Changes to a minibinder against archaeal 6-hydroxymethyl-7,8-dihydropterin pyrophosphokinase

The target is 6-hydroxymethyl-7,8-dihydropterin pyrophosphokinase from Archaea.

Target sequence: MRFEDWEPLYLEIIRDMGYDRVKDEESARVLSGIISGMPSSRKTSILRLEALVRDRDVLVCGNAPTLEAELEEVQPEDFCVIAADGAAAVLMDKGIVPHIIVTDLDGDVEAEIKASQAGAVMVVHGHGDNIPVIRSIVPGLCNVLGSTQAVPLANVHNFGGFTDGDRCVFLARELGASAIVLIGFDFSDPHVNATKRKKLEWARKLIDIVLECKAGAVGEGIGAAGAAGDRGLKSQPI

Starting minibinder, the first reference: MSIEEKIAEKLRRRLILKFKDGKLYLMMRLVIEDEERVREIAEILAKAVEEIEGREVEEIEEIEEVKPGVYHFTLRLKKRQ

Co-folded model of the target and the binder:
Amino acid sequence: MRFEDWEPLYLEIIRDMGYDRVKDEESARVLSGIISGMPSSRKTSILRLEALVRDRDVLVCGNAPTLEAELEEVQPEDFCVIAADGAAAVLMDKGIVPHIIVTDLDGDVEAEIKASQAGAVMVVHGHGDNIPVIRSIVPGLCNVLGSTQAVPLANVHNFGGFTDGDRCVFLARELGASAIVLIGFDFSDPHVNATKRKKLEWARKLIDIVLECKAGAVGEGIGAAGAAGDRGLKSQPI
Amino acid sequence: MSIEEKIAEKLRRRLILKFKDGKLYLMMRLVIEDEERVREIAEILAKAVEEIEGREVEEIEEIEEVKPGVYHFTLRLKKRQ
Repeated sequence: MRFEDWEPLYLEIIRDMGYDRVKDEESARVLSGIISGMPSSRKTSILRLEALVRDRDVLVCGNAPTLEAELEEVQPEDFCVIAADGAAAVLMDKGIVPHIIVTDLDGDVEAEIKASQAGAVMVVHGHGDNIPVIRSIVPGLCNVLGSTQAVPLANVHNFGGFTDGDRCVFLARELGASAIVLIGFDFSDPHVNATKRKKLEWARKLIDIVLECKAGAVGEGIGAAGAAGDRGLKSQPI
Repeated sequence: MSIEEKIAEKLRRRLILKFKDGKLYLMMRLVIEDEERVREIAEILAKAVEEIEGREVEEIEEIEEVKPGVYHFTLRLKKRQ
């Protein structure tokens, strides 16, 4: 999704949630600085990420309580597997290393570090509430690439999306997945607090938008990666 | 538990969705001991999807026996207009 198409949705979300755009932009700058200072051997590129996703069947794993049971109904080895934050721990417990983890580092960080060391690409999200965690954890990760929900930077991308779960779907769509299969999503979970319910409602809306919208999106509006010279995303099919 | 109750329980708690070529699908695995009921159960599933999820089923795209007595249903859903 282009940033100009994302920004109105983003402004609605942060208004509804009471989030601060300035803090999100600060978090993106902090994340950008940390990644810039990391050795090349601990970083990855948008091209590497795209190579994992393009023309592949993608399995997006959310962290709903149903995830473990739903894993029994698919063949994860047939997919590019993308885990949303805490779903990574469930997959690792089953002996499955995700290809990609989309995370703001508020879940099982130990499992995510292990997955990183085992070869998972870490798409680390910076927002206004996680600057201390970014400073503490990101320098020790492998295969790191940054994301933001605000204005993208050269090394911090914006694929669209709000929660880790819906962000996985936006990422898969932007990078040219052949098919996207969702497991571990329960938008009607009655056992969540009011904040989590708002997040699930936004996630459902955003997933409907990204899956039902014809993306003319070649990553120009979403990725400052284009500003950093990576234009490979602009030919992405629907 | 009846097949109708198993279907309803699965639909209320979890959905396995697939997006491909601009089309949306719902996928479900069911254990069906009587293979002569497989087509009947596909129709029960399609009706349950419409009643519980509120999405029209355009077609029963595929029914596959993935192992003896275990059937994988793929239903094509009408996209929101």

The structures and the effects on binding described here all come from computer prediction; they are reasonable guesses, and nothing was measured.

1. The first variant changed three binder residues of the starting design: L17A, F19T and E53Y. Together they are predicted to diminish binding, so the starting design stayed the reference. Residues 17 and 19 lie on the binder's first strand, and both kept their backbone hydrogen bonds, to the target's Leu182 and Ile180. What changed was the side chains. Phe19 had rested against the target's Arg173 and Leu211, whereas Thr19 reached Leu211 and Ile180 but not Arg173. Tyr53, on the second helix, made only a faint contact with the target's Arg204. The pose also moved, and binder Arg14 lost its salt bridge to the target's Glu73. Trading two large hydrophobic side chains for small ones probably weakened the contact surface, though the three changes cannot be separated.

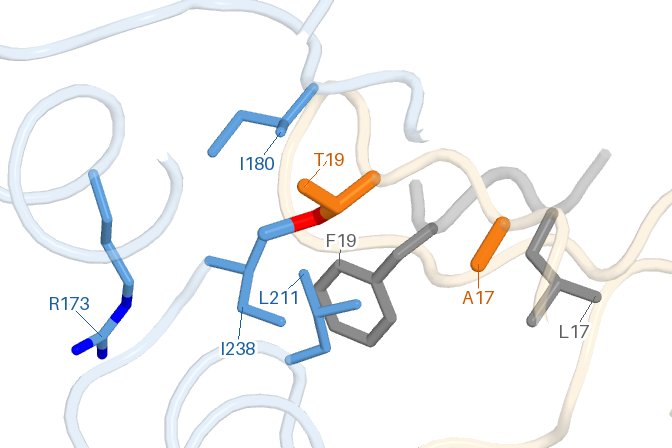
Close-up of F19T and L17A near the target's Arg173, Ile180 and Leu211, with the old side chains in gray, the new ones in orange and the target's residues in blue. Each close-up shows one of several predicted models, with close polar atoms joined by dashes; the text counts only contacts that most of the models share.

2. The next variant made a single change, R29Q, on the binder's second strand. It is predicted to boost binding, and it became the new reference. Arg29 had lain against the target's Glu73, and Gln29 did the same. The contacts don't explain the gain: an arginine beside a glutamate looks favorable on charge alone, yet the neutral, polar glutamine came out ahead. The safe reading is that this spot does not need a positive charge.

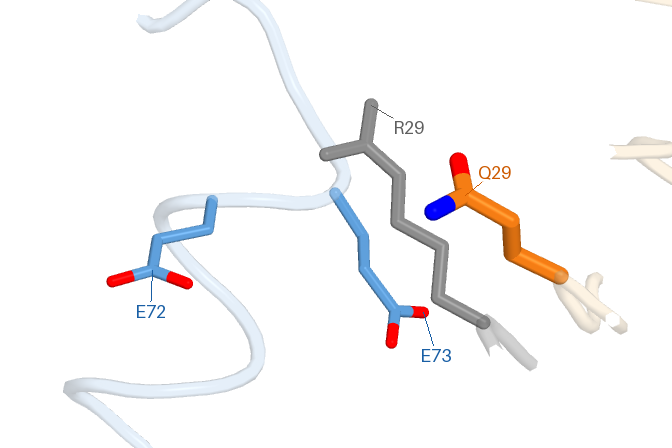
Close-up of R29Q beside the target's Glu72 and Glu73.

3. R14I, E64M and E65D were then made together. The result was a large predicted loss, and the reference was kept. Arg14, in a binder loop, had touched the target's Thr66 and Glu70 and formed a salt bridge with Glu73; Glu64 and Glu65, on the third strand, had no steady contact with the target. The model could not place this variant reliably, so its new contacts can't be read. Isoleucine cannot replace the charge pairing with Glu73, which may have hurt, but nothing here separates that from the other two changes.

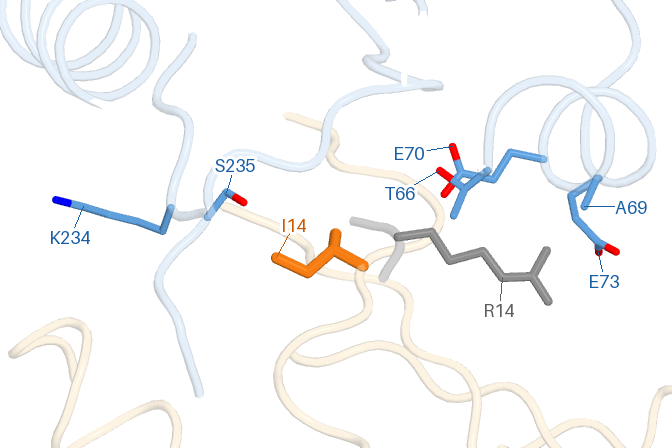
Close-up of R14I near the target's Thr66, Glu70 and Glu73.

4. A lone change on the first strand followed: K18E. Predicted binding fell by a large margin, so the reference did not move. Lys18 had rested along the target's Val181. Glu18 lay against Leu182 instead, in a pose unlike the earlier one. Since this was the only change, the loss belongs to it. The likely reason is the reversed charge, as the target has acidic residues, including Glu70 and Glu73, in this site.

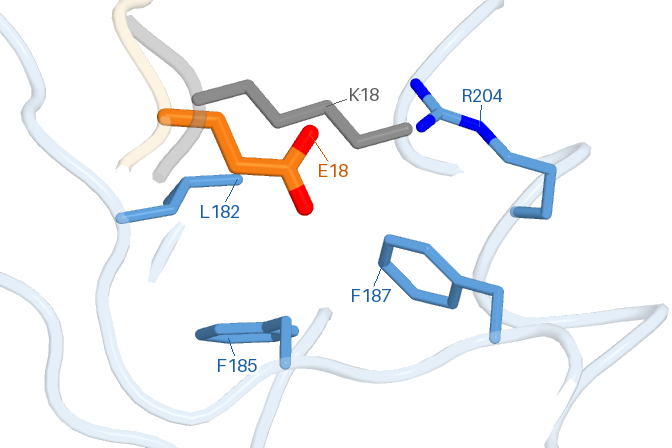
Close-up of K18E near the target's Leu182, Phe185 and Arg204, with the old binder laid onto the new pose.

5. This variant combined R12K on the first helix, K20F on the first strand and Q29S on the second. It too is predicted to diminish binding greatly, and the reference stayed. Residue 12 had only a glancing contact with the target's Asp186 and, as lysine, still had one, now with Ser188 as well. Phe20 covered the target's Ala179 just as Lys20 had. The visible loss was at residue 29, where the short serine scarcely met Glu73. That may have contributed, but it seems a small difference for so large a drop, and the three changes were not tested apart.

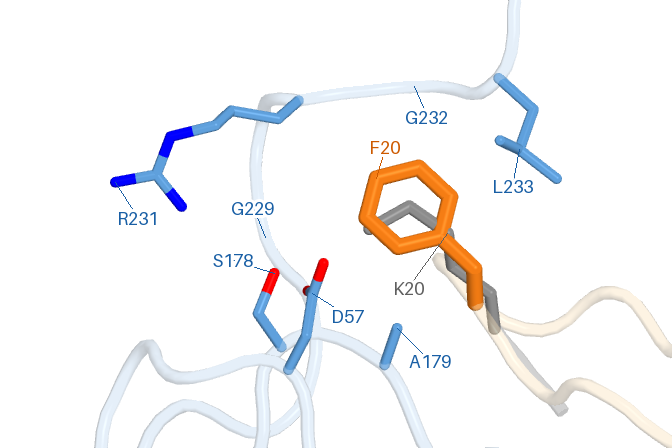
Close-up of K20F near the target's Ser178, Ala179 and Arg231.

6. L17M, alone on the first strand, came next. No clear change in binding is predicted, and the reference was kept. Both Leu17 and Met17 paired with the target's Leu182 through a backbone-to-backbone hydrogen bond. Such a bond does not depend on the side chain, and methionine is also hydrophobic and of similar size, which probably explains the even result.

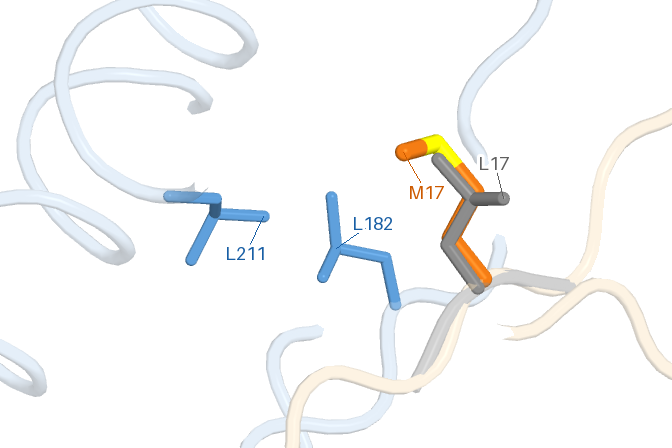
Close-up of L17M near the target's Leu182 and Leu211.

7. E64R put a positive charge in place of a negative one on the third strand. Predicted binding stayed about level, so the reference remained. Neither Glu64 nor Arg64 had a steady contact with the target. Even a full charge reversal probably matters little at a position this far from the partner.

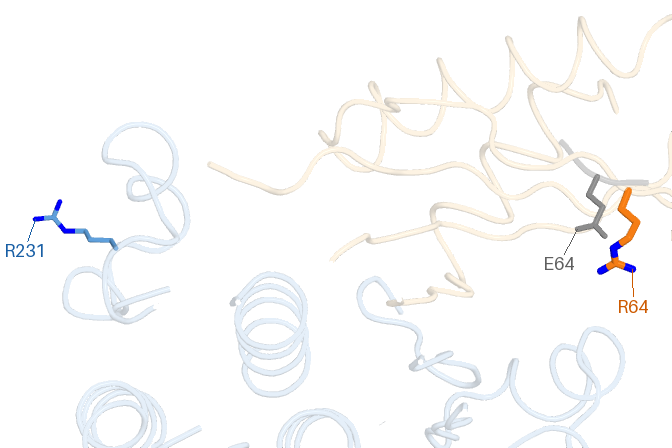
Close-up of E64R near the target's Arg231.

8. Here Y25L, on the second strand, was joined by E62L and E65M on the third. A large predicted loss followed, and the reference held. None of the three original residues had steadily touched the target, and the variant gave no trustworthy pose, so the contacts don't explain the drop. One possibility is that swapping a tyrosine and two charged residues for hydrophobic ones upset the binder itself, but that is only an inference.

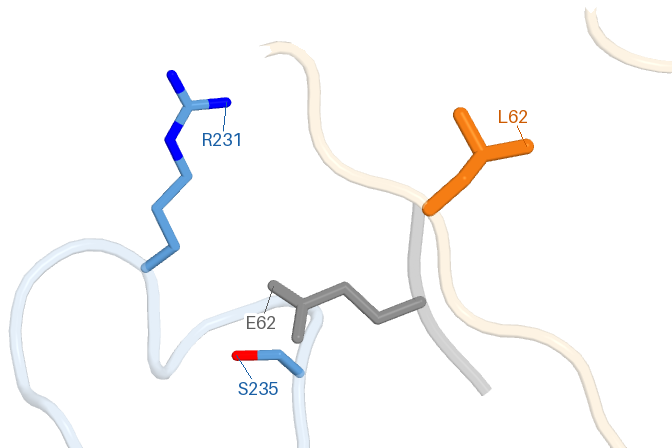
Close-up of E62L near the target's Arg231 and Ser235, with the variant laid onto the earlier design's pose.

9. K18F, E65H and K79R were tried together. Binding is predicted to be much weaker, and the reference was unchanged. Lys18 had sat along the target's Val181, and Lys79, in a loop near the binder's end, had lain against Glu212. The model again found no dependable placement. K18F removes the positive charge at residue 18, as K18E did, and that may be part of the problem, but the combination doesn't prove it.

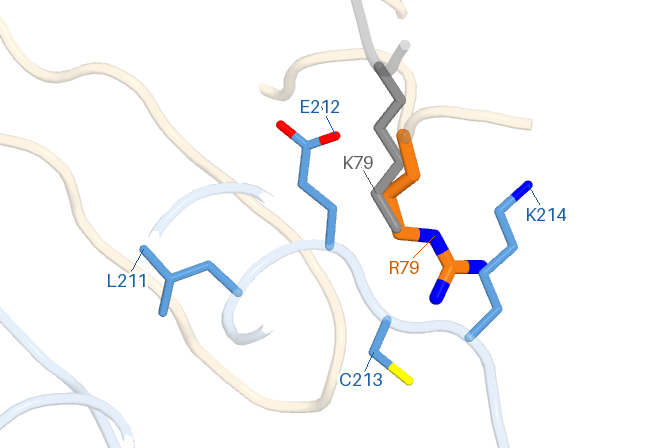
Close-up of K79R near the target's Leu211, Glu212, Cys213 and Lys214.

10. R14G, K47E and K79R made up the next variant. It is predicted to bind better, and it became the new reference. Gly14 gave up the salt bridge to Glu73 and kept only slight contact with the target's Glu70 and Phe185. Residue 47, on the second helix, had no steady target contact before or after. Arg79 still lay against Glu212, and its side chain added a salt bridge to that residue and hydrogen bonds to the backbone of Leu211 and Glu212. The pose shifted, and a salt bridge between binder Glu53 and target Arg204 was lost. The new contacts of Arg79 are a tempting explanation, but the gain belongs to the three changes as a set.

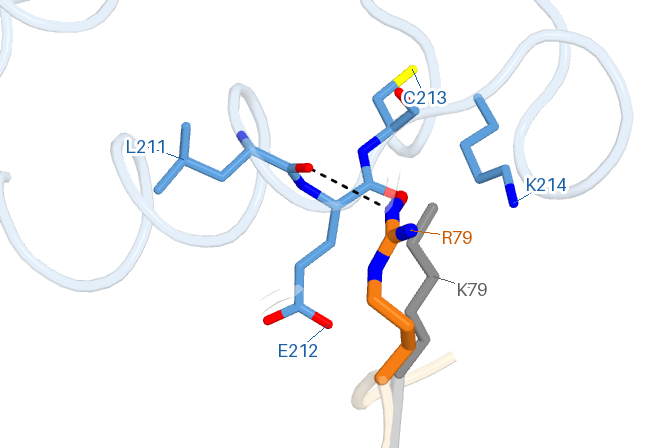
Close-up of K79R near the target's Leu211, Glu212, Cys213 and Lys214.

11. L15F, L17H and F19Q then altered three neighboring positions. Together they brought a large predicted loss, leaving the reference in place. Phe15 had only light contact with the target's Leu182 and Phe185, much as Leu15 had. His17 and Gln19 kept their backbone bonds to Leu182 and Ile180. Gln19 still met Leu211 but no longer Arg173. Binder Arg80 gained a salt bridge to Glu212, which was evidently not enough. Losing the aromatic ring at residue 19 probably hurt, in line with F19T, though neither test isolates it.

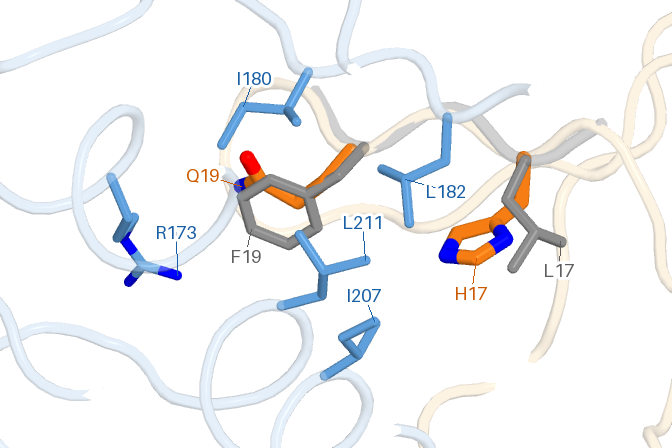
Close-up of F19Q and L17H near the target's Arg173, Ile180, Leu182 and Leu211.

12. L15F was next made by itself. It is predicted to diminish binding, and the reference stayed. Leu15, in a loop, had lightly touched the target's Glu70, Leu182 and Phe185; Phe15 kept only a slight contact with Glu70, and the pose shifted. The bulkier ring probably fits this spot less well than leucine.

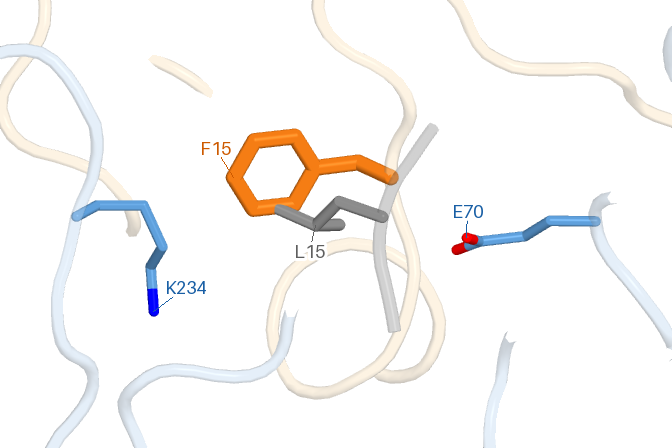
Close-up of L15F near the target's Glu70 and Lys234.

13. M27K changed the middle of the second strand. This gave a predicted loss, so the reference was retained. Met27 had rested on the target's Val181, while Lys27 made no steady contact at all. A charged side chain is probably a poor replacement for a hydrophobic one against valine.

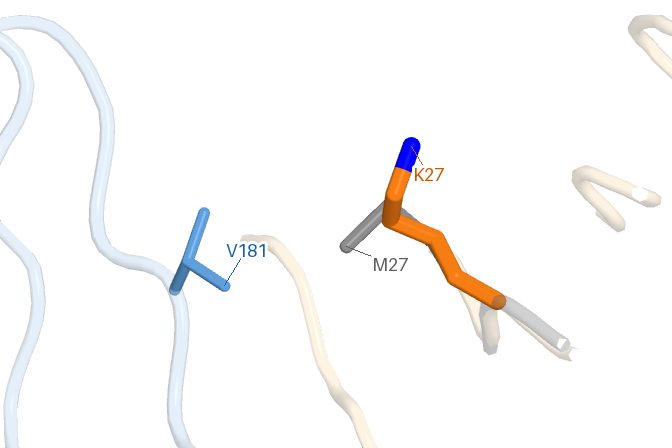
Close-up of M27K near the target's Val181.

14. R80K was a conservative change in the loop near the binder's end. Predicted binding was essentially unchanged, and the reference was not replaced. Lys80 kept the salt bridge to the target's Asp208 and the hydrogen bond from its own backbone to Glu212, and it also lay against Glu212. Either positive side chain probably serves here because both can pair with the aspartate.

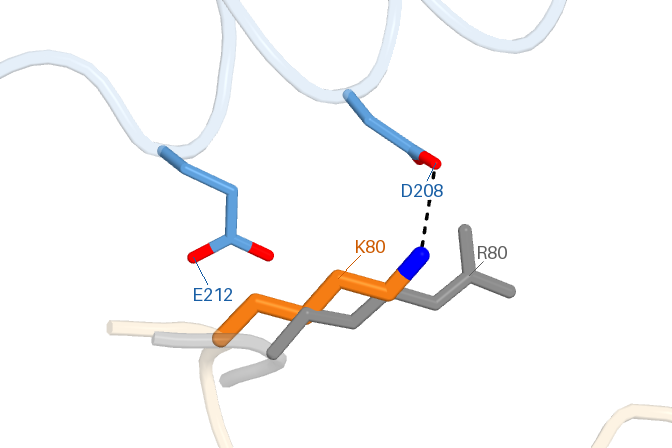
Close-up of R80K near the target's Asp208 and Glu212.

15. R79K returned residue 79 to lysine. No clear difference is predicted, and the reference stood. Lys79 still lay against Glu212 but lacked arginine's salt bridge and its hydrogen bonds to the backbone of Leu211 and Glu212. Those extra contacts therefore seem to add little, which weakens the case that K79R drove the gain it was part of.

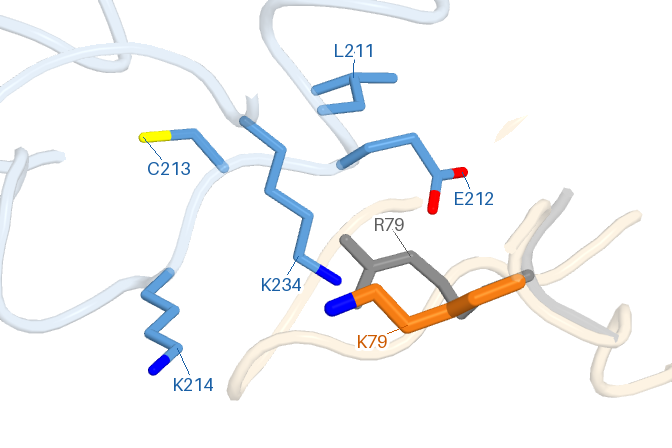
Close-up of R79K near the target's Leu211, Glu212, Cys213 and Lys214.

The best design overall is therefore the variant with R14G, K47E and K79R, built on R29Q. Its predicted gain over the starting design is large.

Final sequence: MSIEEKIAEKLRRGLILKFKDGKLYLMMQLVIEDEERVREIAEILAEAVEEIEGREVEEIEEIEEVKPGVYHFTLRLKRRQ

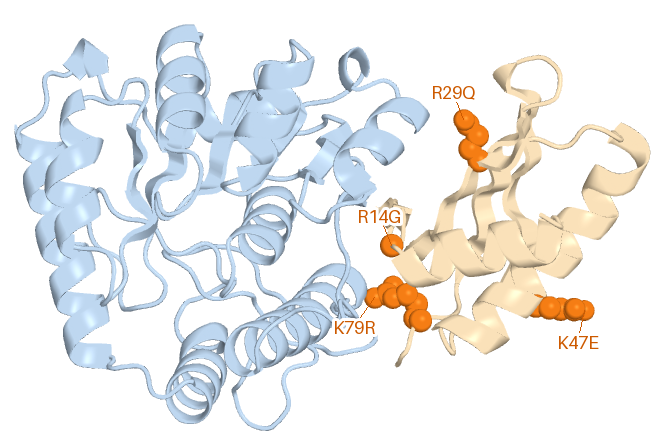
The whole final complex, with the target in pale blue, the binder in pale orange and the side chains that differ from the start as orange spheres.

What this target wants, as far as the predictions go, is a binder strand running beside its own strand at Ala179 to Ile183. Residues 17 and 19 pair there through their backbones. Residue 17 accepts leucine or methionine, while residue 19 seems to favor phenylalanine, since both polar replacements came in losing combinations. The predictions favor lysine at 18 and clearly disfavor glutamate; phenylalanine also failed there, but only in company. Position 27 calls for a hydrophobic side chain such as methionine against Val181, and position 15 favors leucine over the larger phenylalanine. Near Glu73, glutamine at 29 is preferred to arginine, and serine may be too short. At 79 and 80, facing Glu212 and Asp208, lysine and arginine look interchangeable. Position 14 remains open: glycine was part of a gain and isoleucine part of a loss, neither tested alone. Away from the interface, E64R was harmless, but groups of changes that included hydrophobic swaps on the third strand fared badly, so those are best avoided or tested singly.